The starting design is a 79-residue helical minibinder that rests its first, third and fourth helices against an mRNA interferase from Streptosporangiaceae.

Target sequence: MRVRQGDIWWASFGDPIGREQGYDRPALVVSNDIFNRLVRDPVLAVPLTTRLRGWDTHIEIAPEETGLPKTSWAMVEQLRALSPERFGTRIGVVPSDVLSEITDWVADML

Starting design: SQKRRIRFLAYVMALAFGIKDEGALLRQLAISPKFEYHISLLKKYIVWPPKDGKEPRKGLIKFLESSKKFAEELVAADQ

The two are predicted to dock like this:
């Protein structure tokens, strides 16, 4: 309902089934708005990192228009299904060209 | 990797349909001949916005119904 494709939310990462209790980090929502509105749980999201690793699946997101405090990278290979209950504060939204690059990578990876 | 793709689809199904036994989904998806079909539907209905003015809501509903049935079959086959 309130979560839209291209949004960046502060999110709690942890797998209720067995992953370590995670850490909070920004998450970029990549599931489309028809899915987000109808299904509501889960949404598909990609975690962001401020650590530059240089991998092809790490897509740069500049801070200027997104609300992020510094340059970040969407780690597409770490795509997750997340409950919206894990989302805290909405940070911002990525530009449409960056979103398209990331969704292209997601589709290619799957 | 194929292992990552299997885990991703299993996790989506588990959350979307309230399936607690993710292990059953993981085991059965790994050997299912329908895996590639269902992952392709996920791309179509979840990641990309529907294109034209046709009824995209009905397509998504049909996808969800088909995926739920598939998930139930996977769990049943693991019993």
């Amino acid at each position: 309902m309130r979560v839209r494709q291209g949004d960046i939310w502060w999110a709690s990462f942890g797998d209720p089934i067995g992953r370590e209790q995670g850490y909070d980090r920004p998450a970029l929502v990549v599931s489309n708005d028809i899915f987000n509105r109808l299904v509501r749980d889960p949404v598909l999201a990609v975690p962001l990192t401020t650590r530059l690793r240089g991998w092809d699946t790490h897509i740069e997101i500049a801070p200027e228009e997104t609300g992020l405090p510094k340059t970040s990278w969407a780690m597409v290979e770490q795509l997750r299904a997340l409950s919206p209950e894990r989302f805290g504060t909405r940070i911002g939204v990525v530009p449409s060209d960056v979103l398209s690059e990331i969704t292209d990578w997601v589709a290619d990876m799957l | 990797s194929q292992k990552r793709r299997i885990r991703f689809l299993a996790y989506v199904m588990a959350l979307a349909f309230g399936i607690k036994d993710e292990g059953a989904l993981l085991r059965q998806l790994a050997i299912s001949p329908k895996f590639e079909y269902h992952i392709s539907l996920l791309k179509k209905y979840i990641v990309w916005p529907p294109k034209d003015g046709k009824e995209p809501r009905k397509g998504l509903i049909k996808f969800l119904e088909s995926s739920k049935k598939f998930a139930e079959e996977l769990v049943a086959a693991d019993q």

Structures and outcomes are computed rather than measured, so every verdict on binding is a prediction from a modelled interface.

In helix 1, binder F8 lies against target L44, L79, R80 and L110, while binder R4 hydrogen-bonds to the backbone of target E77. In helix 3, binder K43 bonds to the backbone of target A107 and L110. The backbone of binder Y45 and I46 bonds to target N32, and the I46 side chain meets target F35 and L44. Helix 4 covers target I34, F35, L38 and V39. All mutations are in the binder, and each trial is compared with the baseline, the best design so far.

Trial 1 changes L to S at position 42, K to G at position 43, I to M at position 46 and L to F at position 64. The set is predicted to weaken binding greatly and is dropped. The variant cannot be placed reliably on the target, so its contacts are unknown. Glycine removes the lysine side chain that reached target A107 and L110, and methionine may fit poorly beside target F35 and L44, but no single mutation can be blamed.

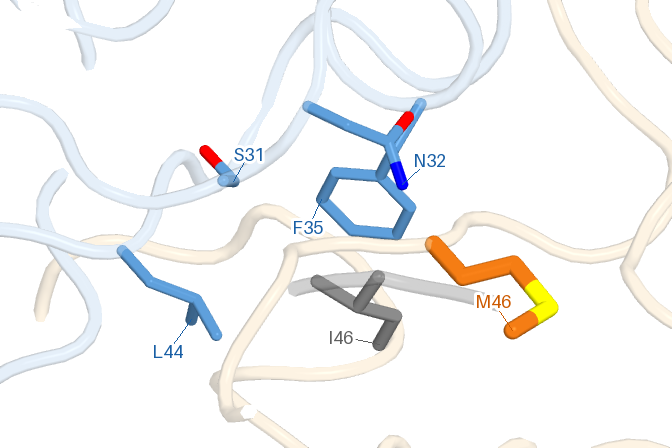
I to M at position 46, laid onto the baseline pose, with the old side chain gray, the new one orange and target S31, N32, F35 and L44 blue. Each close-up shows one of several predicted models, with close polar atoms joined by dashes; the text follows the consensus of the predictions, so the two can differ.

Trial 2 pairs Y to I at position 11 with I to T at position 46. Predicted binding is about the same, and the baseline stays. Position 11 gives up target I17 and only grazes target A81. Threonine keeps the backbone bonds to target N32 and the contact with F35, but loses L44. Its branched shape may make it a passable substitute, although the two mutations could also offset each other.

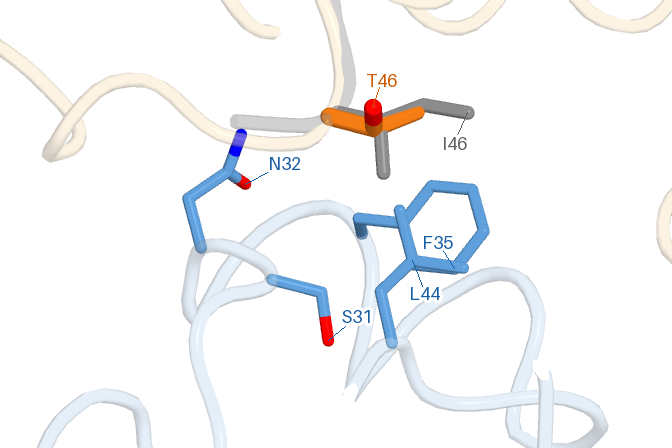
I to T at position 46, beside target S31, N32, F35 and L44.

Trial 3 changes I to V at position 46. The modelled interface improves, and V46 enters the baseline. Valine retains the bonds to target N32 and the packing against F35 and L44, and adds target S31. Nearby, binder K43 gains packing against target A107, while binder W48 leaves target T103. A branched hydrophobic side chain one carbon smaller may let this segment settle more snugly.

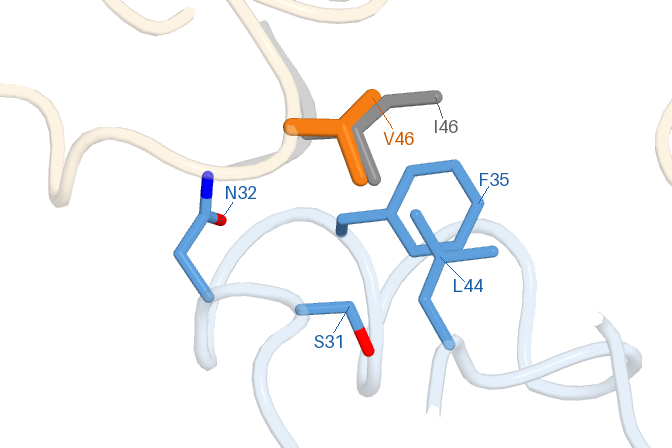
I to V at position 46, with target S31, N32, F35 and L44.

Trial 4, R to V at position 4, is predicted to weaken binding, so R4 stays. Arginine lies along target E77 and hydrogen-bonds to its backbone, whereas valine makes no lasting contact. Some contacts with target N32, I34 and T103 also disappear elsewhere. Valine probably lacks the reach this site needs, and it offers neither a side-chain hydrogen-bond donor nor a positive charge beside the acidic E77.

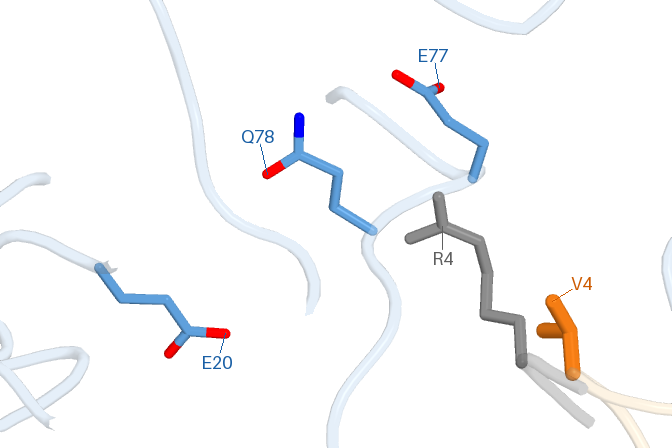
R to V at position 4, near target E20, E77 and Q78.

Trial 5 combines Y to E at position 45 with V to G at position 46. The modelled interface deteriorates sharply, and neither is kept. In the baseline, both positions bond to target N32 through their backbone, but the variant has no dependable pose to compare. Glycine removes the side chain that covers target S31, F35 and L44 and may loosen the segment, though the new negative charge could also contribute.

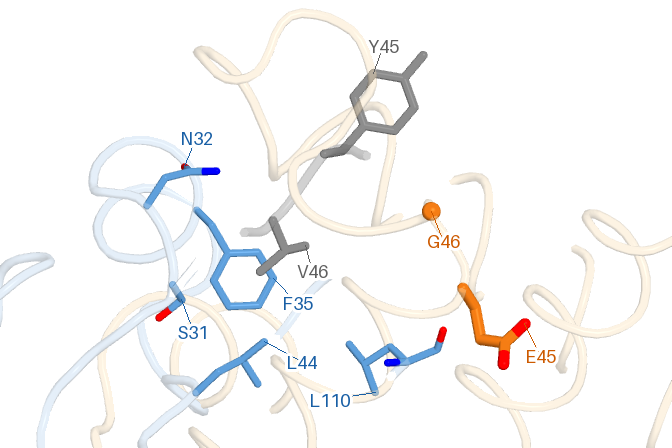
V to G at position 46 and Y to E at position 45, laid onto the baseline pose, with target S31, N32, F35, L44 and L110.

Trial 6 changes V to F at position 12. This is predicted to strengthen binding greatly, and F12 is carried forward. Valine only skims target P42, L44 and A81, whereas phenylalanine sits against all of them and reaches target F35 too. The larger ring appears to fill a hydrophobic space that valine leaves open. Because the mutation is made alone, the gain can be assigned to it.

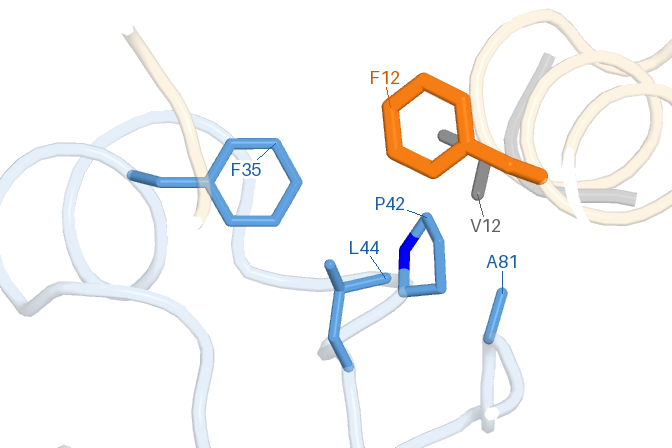
V to F at position 12, among target F35, P42, L44 and A81.

Trial 7 changes R to G at position 5, R to M at position 7, I to H at position 39 and V to A at position 46. Predicted binding weakens greatly, and the baseline stands. Position 5 loses target L110, position 39 still touches it, and position 7 remains off the interface. Alanine keeps target N32 and F35 but falls short of S31 and L44, and binder K43 lets go of target A107. Thinner packing and a flexible glycine in helix 1 are plausible causes that this trial cannot separate.

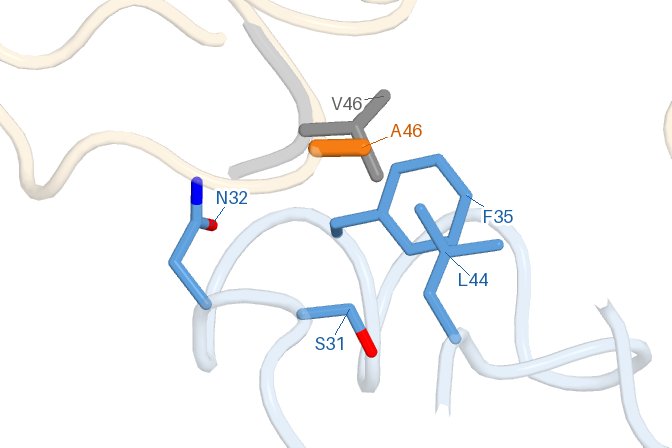
V to A at position 46, facing target S31, N32, F35 and L44.

In trial 8, the mutation is F to E at position 8. The modelled interface deteriorates, so F8 remains. Glutamate still touches target R80 and adds a hydrogen bond to the backbone of target A81, but loses target L44, L79 and L110. Binder R4 also shifts its hydrogen bond from target E77 to M109. Although an acid beside an arginine looks attractive, the surrounding leucines seem to favor a nonpolar partner.

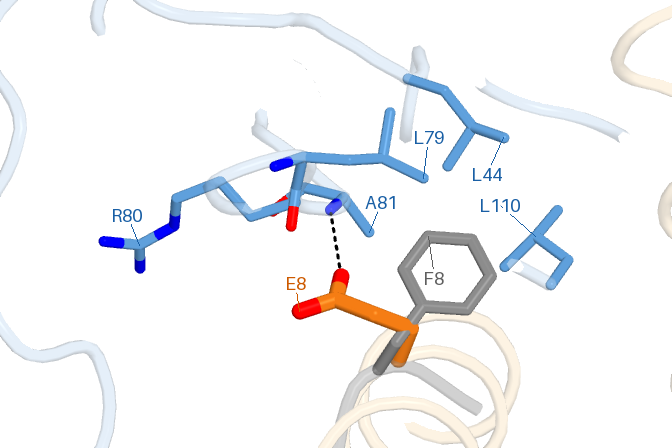
F to E at position 8, with target L44, L79, R80, A81 and L110.

Trial 9 makes two mutations, Y to S at position 11 and P to H at position 56. Together they are predicted to strengthen binding, and both join the baseline. Serine gives up the tyrosine's contacts with target P16 and I17 and just brushes target A81. Histidine rests on target I34, as proline does, and binder V47 loses its backbone bond to target Q5. These contacts do not explain the gain, and neither mutation can take the credit alone.

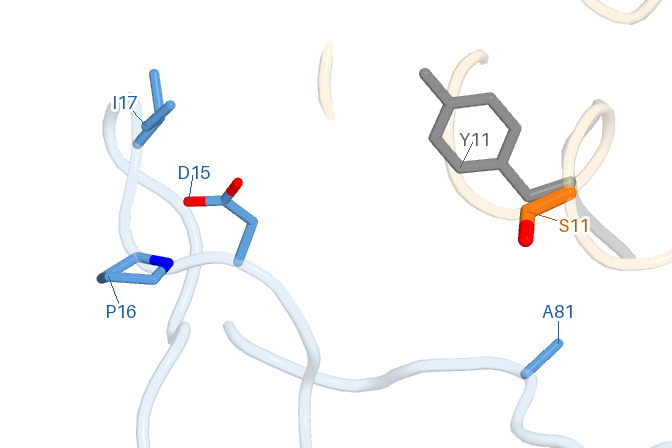
Y to S at position 11, near target D15, P16, I17 and A81.

Trial 10 changes F to I at position 8. The modelled interface holds roughly level, and the mutation is not adopted. Isoleucine keeps target L79 and L110 but loses L44 and R80. Elsewhere, binder R5 gains a hydrogen bond to the backbone of target L110 as binder K43 loses one. Set beside the glutamate result, this suggests that hydrophobic character matters more here than an aromatic ring.

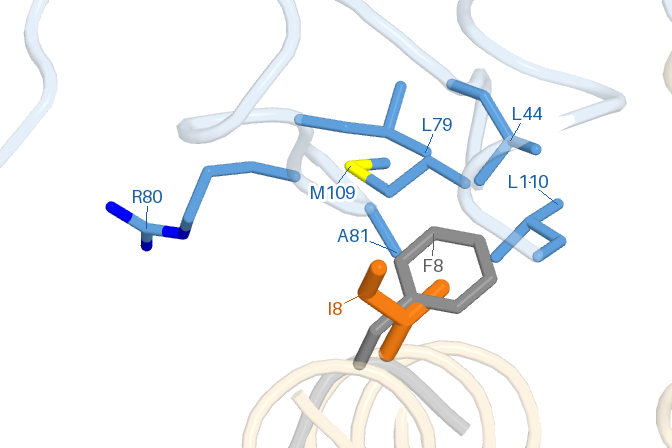
F to I at position 8, among target L44, L79, R80, A81, M109 and L110.

Trial 11 joins V to N at position 46 with R to M at position 57. The pair is predicted to weaken binding by a wide margin and is discarded. Asparagine preserves the backbone bonds to target N32 and the contact with F35, but loses S31 and L44. Methionine keeps target I34 and adds L38. A polar amide on a hydrophobic patch is a likely cost, although the loss of the arginine may also matter.

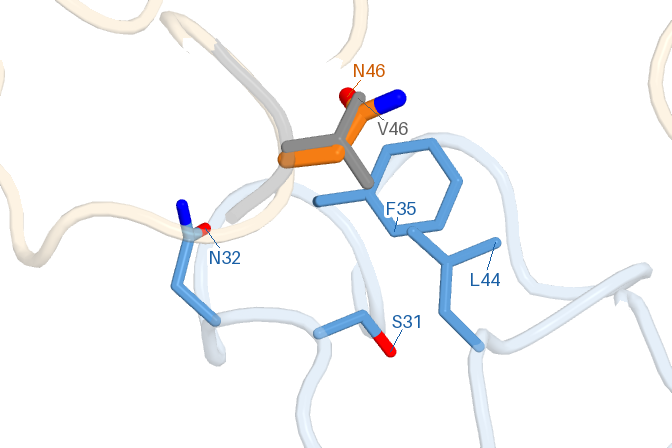
V to N at position 46, beside target S31, N32, F35 and L44.

Trial 12, V to I at position 46, leaves predicted binding essentially unchanged, and V46 stays. Both side chains meet target S31, F35 and L44, with the same backbone bonds to N32. Isoleucine now reaches S31, which it does not do in the starting design. Valine's advantage in trial 3 therefore seems to depend on the rest of the binder.

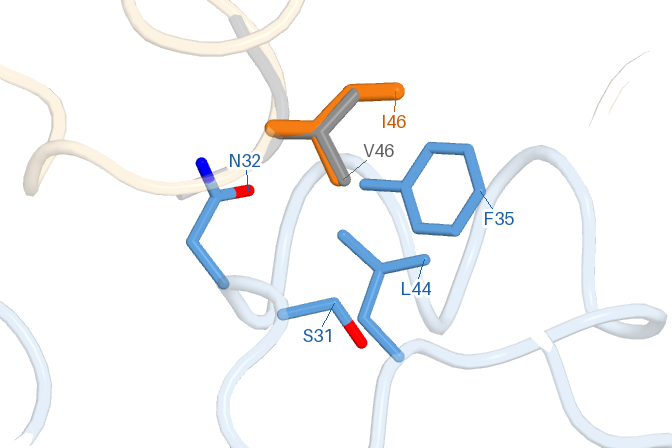
V to I at position 46, with target S31, N32, F35 and L44.

Trial 13 changes V to I at position 47. The modelled interface neither improves nor deteriorates appreciably, so the baseline keeps V47. Isoleucine retains target V106, adds target L44 and restores the backbone bond to target Q5. The extra contacts bring no clear benefit, perhaps because valine already covers the useful part of this surface.

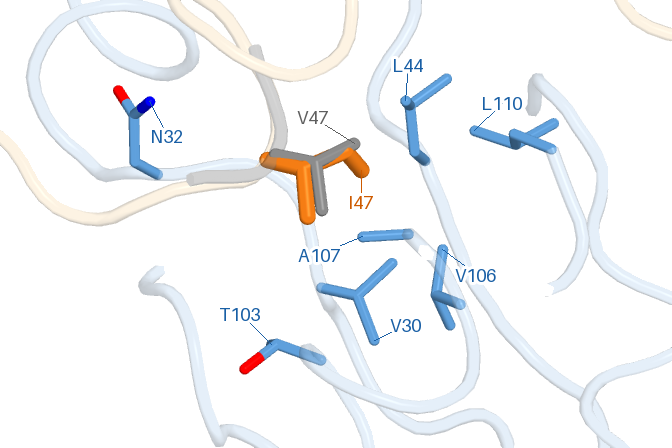
V to I at position 47, surrounded by target V30, N32, L44, T103, V106, A107 and L110.

Trial 14 combines F to L at position 8 with L to E at position 26. Binding is predicted to stay much the same, and the baseline is unchanged. Leucine holds target L79, R80 and L110 while losing L44, and position 26 has no persistent target contact with either residue. As with isoleucine, an aliphatic side chain appears able to stand in for the ring at position 8.

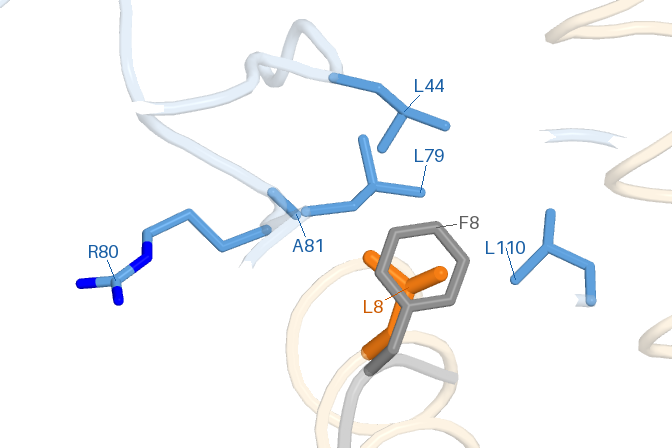
F to L at position 8, facing target L44, L79, R80, A81 and L110.

Trial 15 changes F to L at position 8, S to A at position 11, H to Y at position 38 and W to L at position 48. The modelled interface improves, and all four are carried forward. Binder L8 keeps target L79 and R80 and trades L44 and L110 for A81. Position 11 still only grazes target A81, and position 38 stays off the interface. Binder L48 keeps the backbone bond to target N32 but loses A107. The contacts offer no clear explanation. Alanine may steady helix 1 better than serine, but its effect is not isolated.

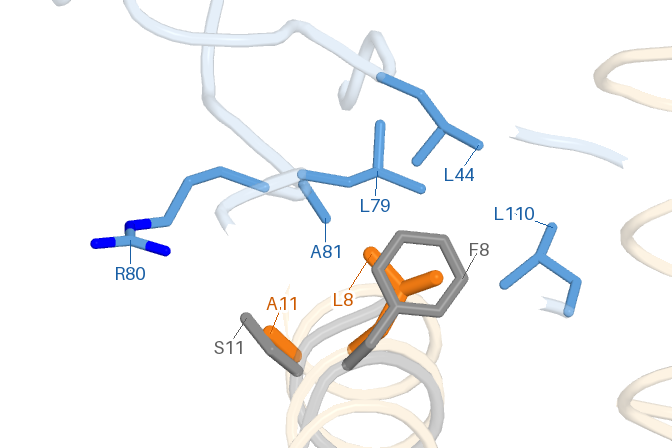
F to L at position 8 and S to A at position 11, with target L44, L79, R80, A81 and L110.

Trial 16 changes Q to E at position 2. Predicted binding hardly moves, and Q2 stays. Neither residue makes a sustained contact with the target, which probably explains why the added negative charge matters so little.

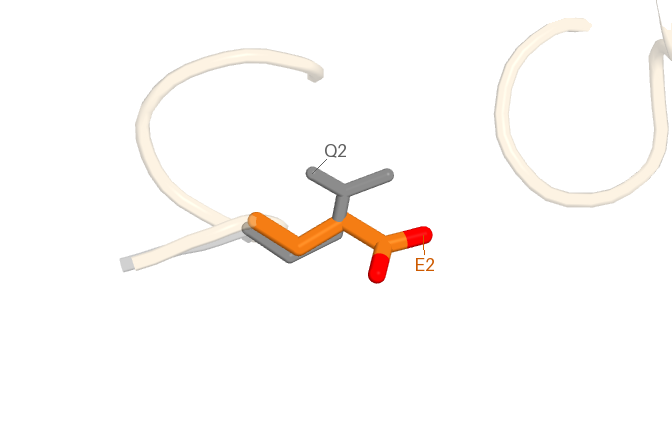
Q to E at position 2, with no target residue close enough to be drawn.

The best design overall comes from trial 15 and is predicted to bind much more strongly than the starting design. It differs from the start by carrying L8, A11, F12, Y38, V46, L48 and H56, and its interface is modelled with confidence.

Final design: SQKRRIRLLAAFMALAFGIKDEGALLRQLAISPKFEYYISLLKKYVVLPPKDGKEHRKGLIKFLESSKKFAEELVAADQ

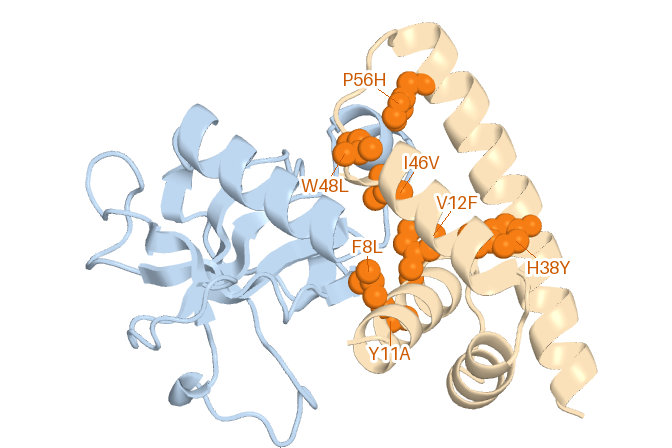
The whole final complex, with the target pale blue, the binder pale orange and the side chains that differ from the start as orange spheres.

The predictions favor a binder that covers this target's hydrophobic surface and anchors itself with hydrogen bonds involving the backbone. Position 12 benefits from a large hydrophobic side chain, with phenylalanine against target F35 and P42 giving the largest single-mutation gain. Position 46 suits valine or isoleucine, whose branched side chains cover target S31, F35 and L44 while the backbone bonds to target N32. Position 8 accepts phenylalanine, isoleucine or leucine beside target L79, and position 4 favors arginine over valine for reaching target E77. Position 11 can be small. The best design also retains binder K43 against target A107 and L110, and binder L60 and L64 over target I34, F35, L38 and V39, though none of these is tested alone.

The predictions argue against an acid at position 8 and against a short side chain such as valine at position 4 or 12. Glycine, alanine, asparagine and methionine at position 46 also look best avoided, with the caution that each appears only alongside other mutations, as does the apparently tolerated threonine.